Designing a minibinder against a Leptospira BrnT family toxin

The surface that the binder covered on this BrnT family toxin from Leptospira was made mostly of strands, with some loop and helix around them. It presented a nonpolar patch, rich in isoleucine, bordered by arginines and acidic side chains. The binder, 91 residues long, met it chiefly with its first two helices.

Target sequence: MILWDEAKNNKLKRERGVSFETVEQMILDRKITDIIDTPSGNHPGQESFVIKIQDQYYYVPFKIVDRDIILITIIPTRKLRRRYEK

Starting binder: NEEEEEEENGGGGKSREELERELETAMIIIEIFYMILGRRPEYAEELERRAFRILTRLADDEFIEEALSRVPPEEAEAIRRILERKRAEAQ

Structure prediction before any mutation:
Amino acid sequence: MILWDEAKNNKLKRERGVSFETVEQMILDRKITDIIDTPSGNHPGQESFVIKIQDQYYYVPFKIVDRDIILITIIPTRKLRRRYEK
Amino acid sequence: NEEEEEEENGGGGKSREELERELETAMIIIEIFYMILGRRPEYAEELERRAFRILTRLADDEFIEEALSRVPPEEAEAIRRILERKRAEAQ
């Protein structure tokens, strides 16, 4: 299953206007631009989904626990646009 | 207010609906990797390693094979070959 922390989700909605529900739906619709190693951080071996929402790219770090994909956060990025667009 | 079973503390049983959602998640991840590999062939080696890591952490071989049986055969064959090659390389 695809899961997340609801308190974090509420914070993302308030502060960034994005939600884990949107990310989940994009995964279910196969609308994933890429899967990469998480760009920043002290978490080697962690992966992130790359998605595009309303002309803005985000990376979404996740972890796998049992058969669940746990979404951690949703981070906007300007750097990745050039990688996927000309 | 709990309409569907969820993973219990130390529990052994999952509902049929929970297992079906997990299977669908695996199928979707398989298809996403297939699509990305077709879009970015210059990164195939890196993406194949990543696919192996994610899929084998997501489920055991029996569950992955069930998911592969439910996606289009061309996609299933491509992902199965990657998994077999990466397993052999781990020796």

Every structure here was computed, and every verdict on binding was a prediction from scoring a modelled interface, with nothing measured. Each step made one or two swaps in the template, meaning the best design so far, and was compared with it. Swap positions always refer to the binder.

Step 1. The starting design took two swaps, E to N at position 18 and E to L at position 22. E18 had no lasting contact with the target, while E22 formed a salt bridge with target R67 and lay near the like charge of target D68. The modelled interface deteriorated sharply, and both swaps were dropped. N18 made no steady contact either, and L22 touched R67 without any charge to offer it. Removing an acid beside that arginine was a plausible cause, although the swaps were not tested separately.

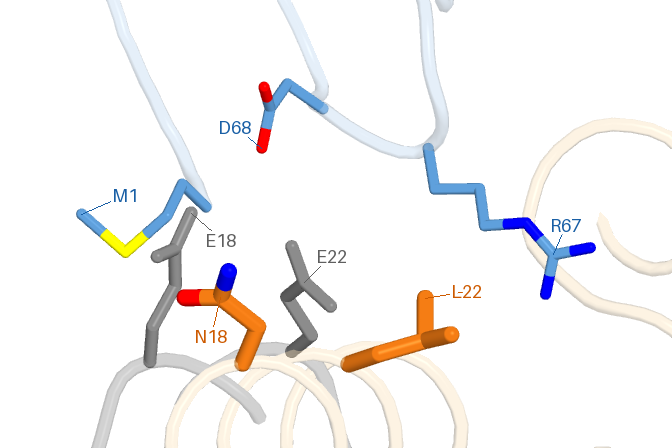
E to L at position 22 and E to N at position 18, with target M1, R67 and D68; in the close-ups, old side chains are gray, new ones orange and target residues blue. These views use one predicted model apiece and draw its polar contacts as dashes; the discussion ignores those that don't recur across predictions.

Step 2. The swap was E to F at position 31, where the glutamate had rested against target R30 and formed a salt bridge with it. This variant scored far below the template and was discarded. It could not be placed reliably on the target, so its contacts were unknown. Presumably a bulky, uncharged ring was a poor substitute for the arginine's acidic partner.

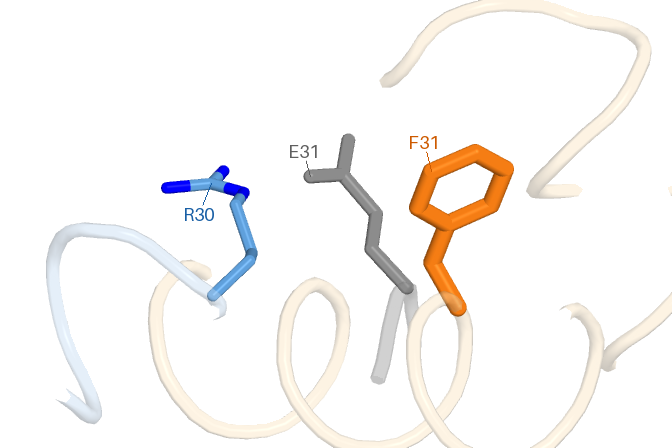
E to F at position 31 near target R30, with the variant overlaid on the template's pose.

Step 3. K to R at position 14 was paired with E to D at position 22. K14, in a loop, had sat near the like charge of target R67, and E22 had been salt-bridged to that arginine. The modelled interface improved, and this design became the template. R14 formed a salt bridge with target D68. D22 still touched R67 and gained a hydrogen bond to the backbone of target M1, although in this model neither it nor binder D60 bridged to R67 any longer. Exchanging a repulsion for an attraction probably helped, as may the new hydrogen bond, but the credit belonged to the pair.

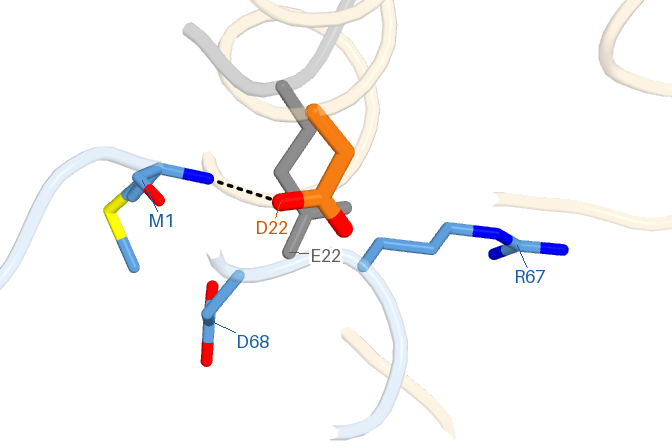
E to D at position 22, shown with target M1, R67 and D68.

Step 4. Two arginines of the second helix were replaced, R to F at position 50 and R to N at position 57. R50 had hydrogen-bonded to the backbone of target I35, formed a salt bridge with target D37, and lain against target I35, I36 and E47. R57 had bridged to target E47 and touched target I64. The result was expected to be a much weaker binder and was set aside. F50 and N57 kept much the same neighbours, but the hydrogen bond and both salt bridges were gone. This acidic edge seemed to need positive partners as well as physical contact.

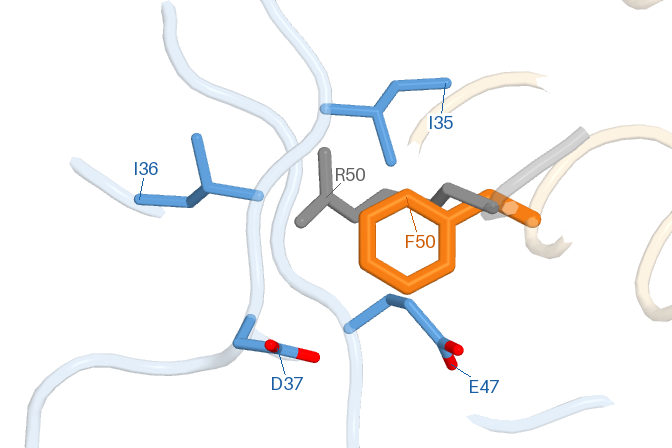
R to F at position 50 among target I35, I36, D37 and E47.

Step 5. R to K at position 21 altered a side chain that leaned on target M1. The variant scored level with the template, which stayed in place. K21 touched M1 too, suggesting that either long, flexible chain could serve.

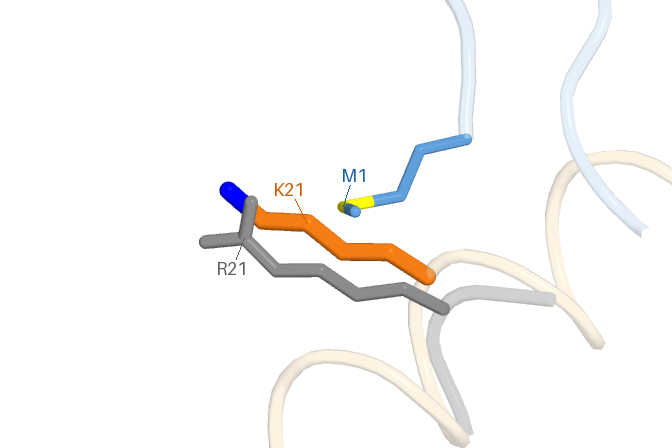
R to K at position 21 beside target M1.

Step 6. This step combined R to E at position 39 with I to V at position 54. R39 had donated hydrogen bonds to the backbone of target I32 and T33, and I54 had contacted target E47, F62 and I64. By the score, little changed, and neither swap was kept. E39 only grazed T33, and the shorter V54 reached just E47. The lost contacts apparently counted for little, a reminder that a visible interaction need not be an important one.

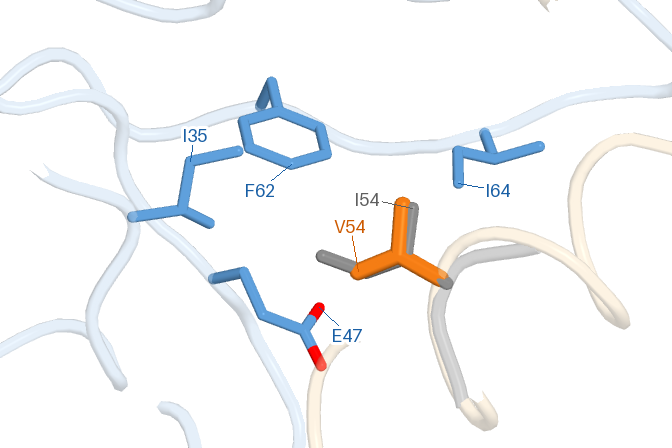
I to V at position 54, with target I35, E47, F62 and I64.

Step 7. Two side chains were shortened, I to V at position 28 and E to D at position 31. I28 had nestled against target I27, L28 and R30, and E31 had paired with the charge of R30. The modelled interface held steady, so the template was retained. V28 kept all of those neighbours, and D31 preserved the salt bridge. Charge appeared to matter more than length at position 31.

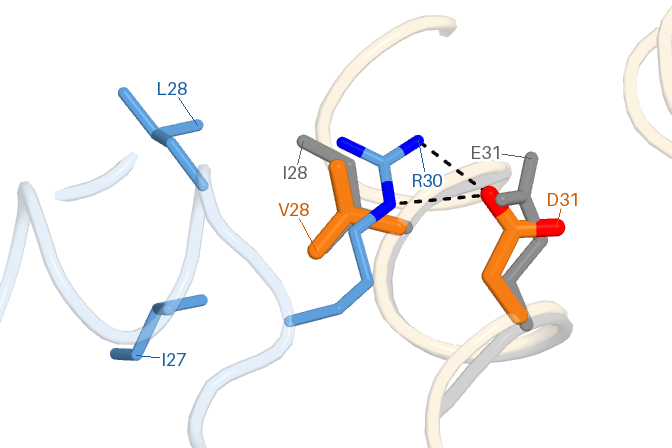
I to V at position 28 and E to D at position 31, facing target I27, L28 and R30.

Step 8. E to D at position 31 was tried again, now with I to L at position 28, on the same patch of target I27, L28 and R30. This combination was inferior by the score and was rejected. D31 still bridged to R30, and L28 of the binder touched the same residues as the isoleucine had. Since only position 28 differed from step 7, leucine suited the site less well than valine. The contacts did not reveal why, though its branching farther from the backbone may have crowded the target.

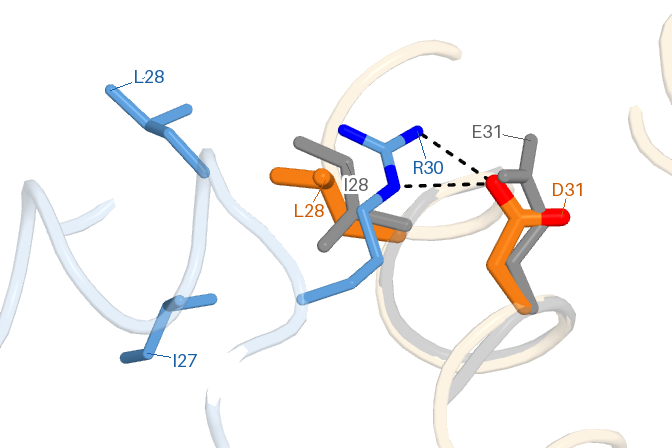
I to L at position 28 and E to D at position 31, facing target I27, L28 and R30.

Step 9. The second helix received L to S at position 47 and I to P at position 54. L47 had only brushed target D34 and I35, whereas I54 lay against target E47, F62 and I64. The design fell far below the template in score and was abandoned. The prediction gave no trustworthy arrangement of the complex. Proline lacks the backbone NH that a helix relies on, making it the likelier culprit, but serine could also have loosened the binder's fold.

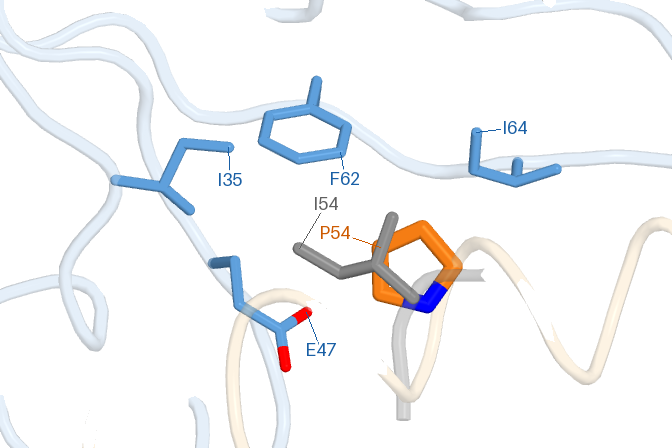
I to P at position 54, with target I35, E47, F62 and I64.

Step 10. M to E at position 35 came with I to L at position 79. M35 had lain along target R30, while I79, in the fourth helix, had no regular target contact. A much weaker binder was predicted, and the template stood. E35 scarcely reached R30 and formed no salt bridge, and L79 stayed off the interface. Binder I36 also lost touch with target I35, and binder F63 with target R67. Methionine may have covered the arginine's hydrocarbon stem better, or the swap at 79 may have disturbed the fold.

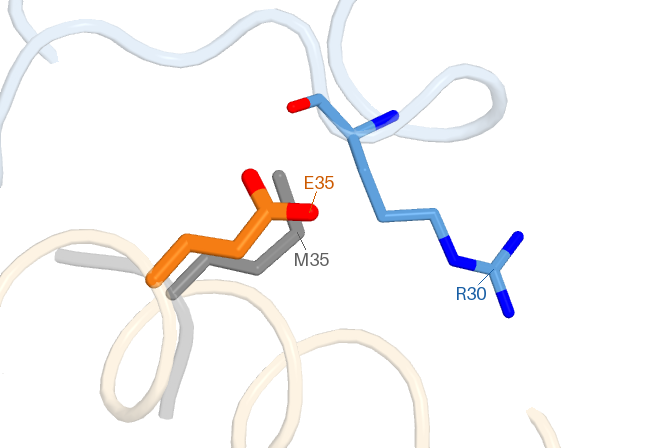
M to E at position 35 next to target R30.

Step 11. M to A at position 27 trimmed a first-helix residue with no persistent target contact. The score was essentially unmoved, and the swap was not adopted. A27 did not engage the target either, and alanine sits comfortably in helices, which probably explained the tolerance.

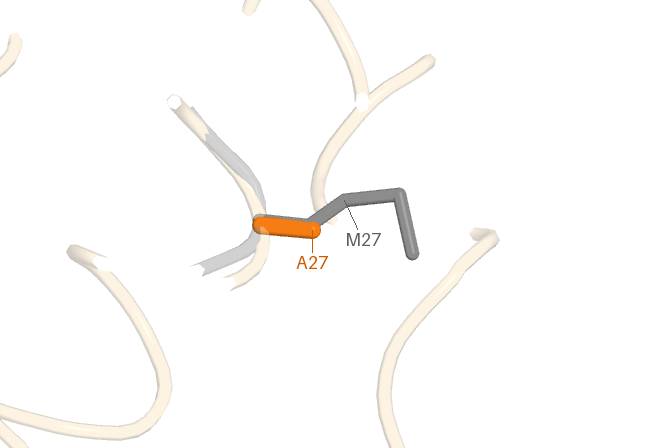
M to A at position 27, with no target residue near enough to be drawn.

Step 12. The swap was I to N at position 32, where the isoleucine had fitted against target R30, I32 and I35. The modelled interface deteriorated greatly, and isoleucine was retained. N32 made hydrogen bonds to the backbone of target I27 and I32 but lost I35, while binder I28 and M35 both came away from target R30. Burying an amide costs its bonds to water, and the new hydrogen bonds apparently could not repay both that and the lost nonpolar contact.

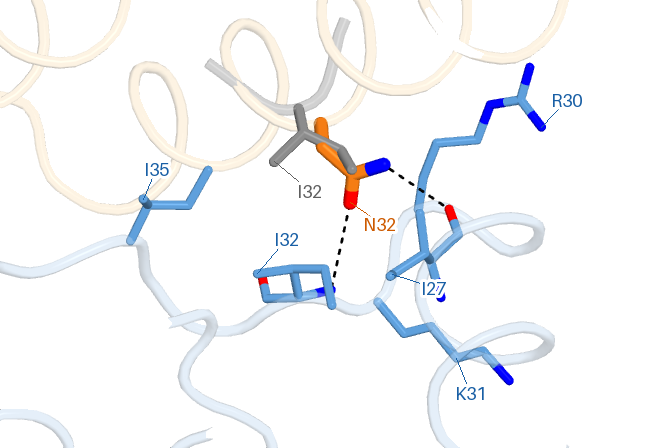
I to N at position 32 amid target I27, R30, K31, I32 and I35.

Step 13. R to Q at position 39 replaced the arginine that hydrogen-bonded to the backbone of target I32 and T33. The variant was neither superior nor inferior by the score, and the template remained. Q39 made only glancing contact with T33. This single swap supported the suggestion from step 6 that those hydrogen bonds were dispensable.

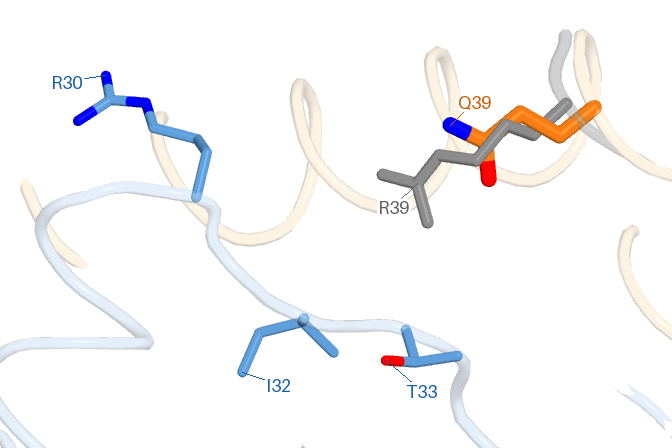
R to Q at position 39 near target R30, I32 and T33.

Step 14. I to A at position 28 cut back the side chain that met target I27, L28 and R30. The design scored above the template and replaced it, carrying R14 and D22 along. A28 kept I27 and R30 but no longer reached target L28. Binder I32 now touched target I27, binder I36 shifted from target I35 to T33, and binder I54 lost target F62. A small residue may have let the helix settle more snugly, in keeping with valine having outperformed leucine here.

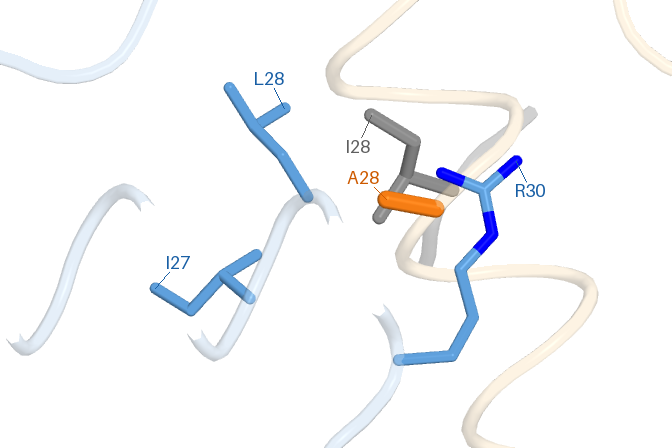
I to A at position 28, facing target I27, L28 and R30.

Step 15. The first helix took R to F at position 21 and F to P at position 33. R21 had contacted target M1, and F33 had rested on target I35. The variant was vastly inferior by the score and went no further. Its placement on the target was too uncertain for contacts to be read. Proline probably distorted the main binding helix while removing a nonpolar contact, though the ring at 21 may have contributed.

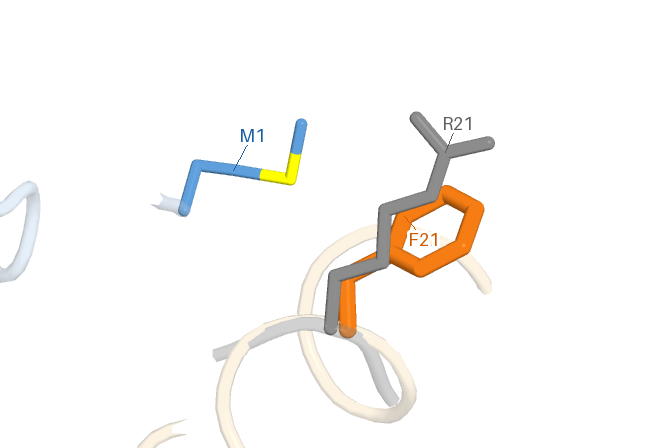
R to F at position 21 beside target M1.

Step 16. R to N at position 40 changed a loop residue that touched target Y84. Predicted binding was about equal to that of the template, which was kept. N40 had no stable contact with the target. Elsewhere, binder R53 exchanged its hydrogen bond to the backbone of target G45 for a salt bridge with target D37. The Y84 contact seemed to add little.

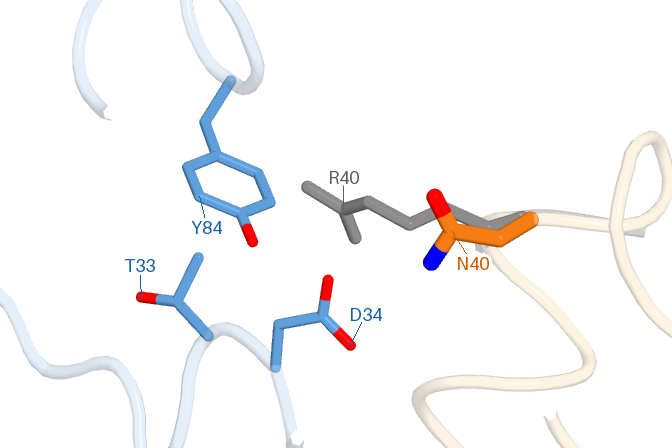
R to N at position 40, with target T33, D34 and Y84.

Step 17. The same arginine next to target Y84 was swapped again, R to F at position 40. Once more the score was comparable, and the template was unchanged. F40 touched both Y84 and target D34. With basic, polar and aromatic residues performing alike, this position looked like a permissive part of the rim.

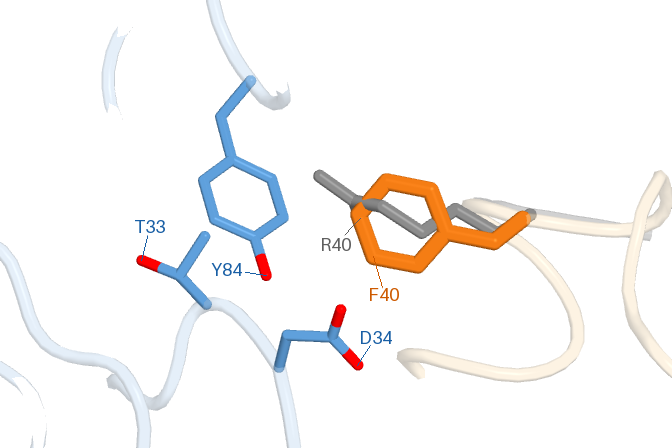
R to F at position 40, with target T33, D34 and Y84.

Step 18. A to L at position 59 enlarged a loop residue in contact with target R67. This design was expected to be a weaker binder, so alanine stayed. Despite its size, L59 held no contact with the target. Binder D60 regained its salt bridge to R67, but binder I32, R40 and R53 lost their links to target I35, Y84 and G45 respectively. The larger side chain may have shifted the loop and, with it, the binder's seating.

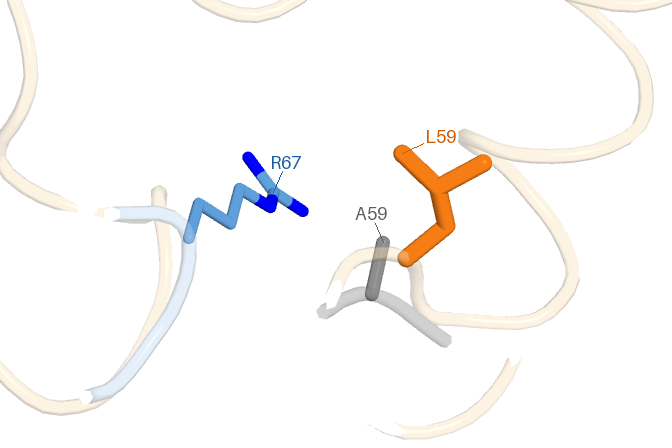
A to L at position 59 near target R67.

Step 19. I to L at position 36 reshaped a side chain lying against target T33 and D34. The modelled interface was effectively no better or worse, and the swap was left out. L36 kept only D34, and binder M35 slipped off target R30. Either branched nonpolar residue seemed adequate here.

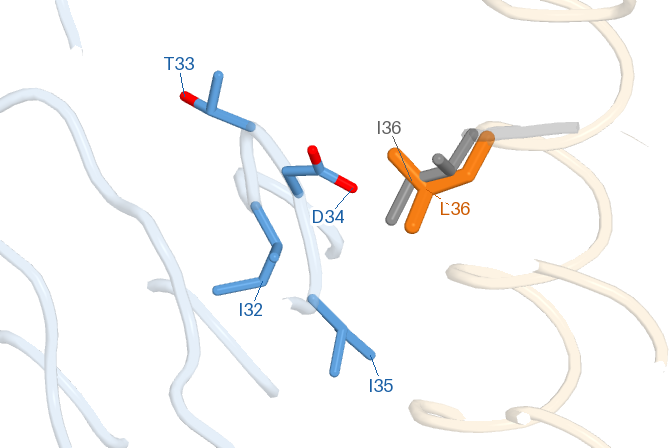
I to L at position 36, with target I32, T33, D34 and I35.

The best design overall came from step 14 and scored far above the start, with a confidently predicted interface. It carried K to R at position 14, E to D at position 22 and I to A at position 28. In its model, D22 formed a salt bridge with target R67 as well as the hydrogen bond to target M1.

Final binder: NEEEEEEENGGGGRSREELERDLETAMAIIEIFYMILGRRPEYAEELERRAFRILTRLADDEFIEEALSRVPPEEAEAIRRILERKRAEAQ

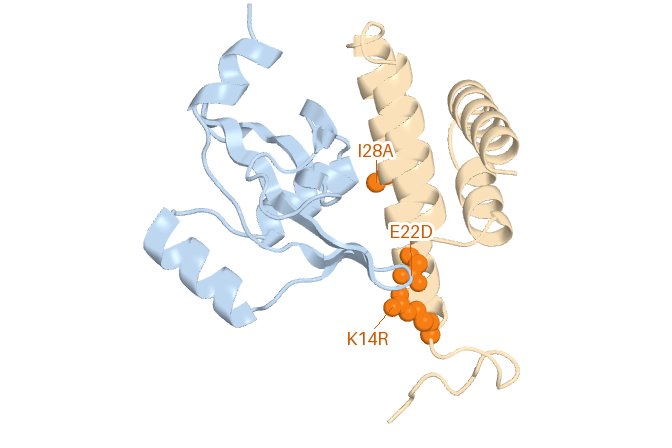
The whole final complex, with the target in pale blue, the binder in pale orange and side chains that differ from the start as orange spheres.

For this target, the predictions favoured a nonpolar centre on the binder's first helix. Isoleucine at position 32, against target I27, I32 and I35, was far preferable to asparagine, and position 28 did best with a small alanine. Binder T25, I29 and F33 completed the cover over target F49, I69 and I35, though none was tested alone.

Around that centre, the predictions favoured matched charges: an acid at position 31 for target R30, aspartate at 22 for target R67 together with arginine at 14 for target D68, and the arginines at 50 and 57, tested only as a pair, along the edge bearing target D37 and E47. Positions 27, 39 and 40 looked forgiving, and conservative swaps were tolerated at 21 and 36. The designs that scored poorly argued against prolines within the binding helices, uncharged replacements for those acids and arginines, a polar residue at 32, leucine at 28 or 59, and, less certainly, giving up the methionine at 35.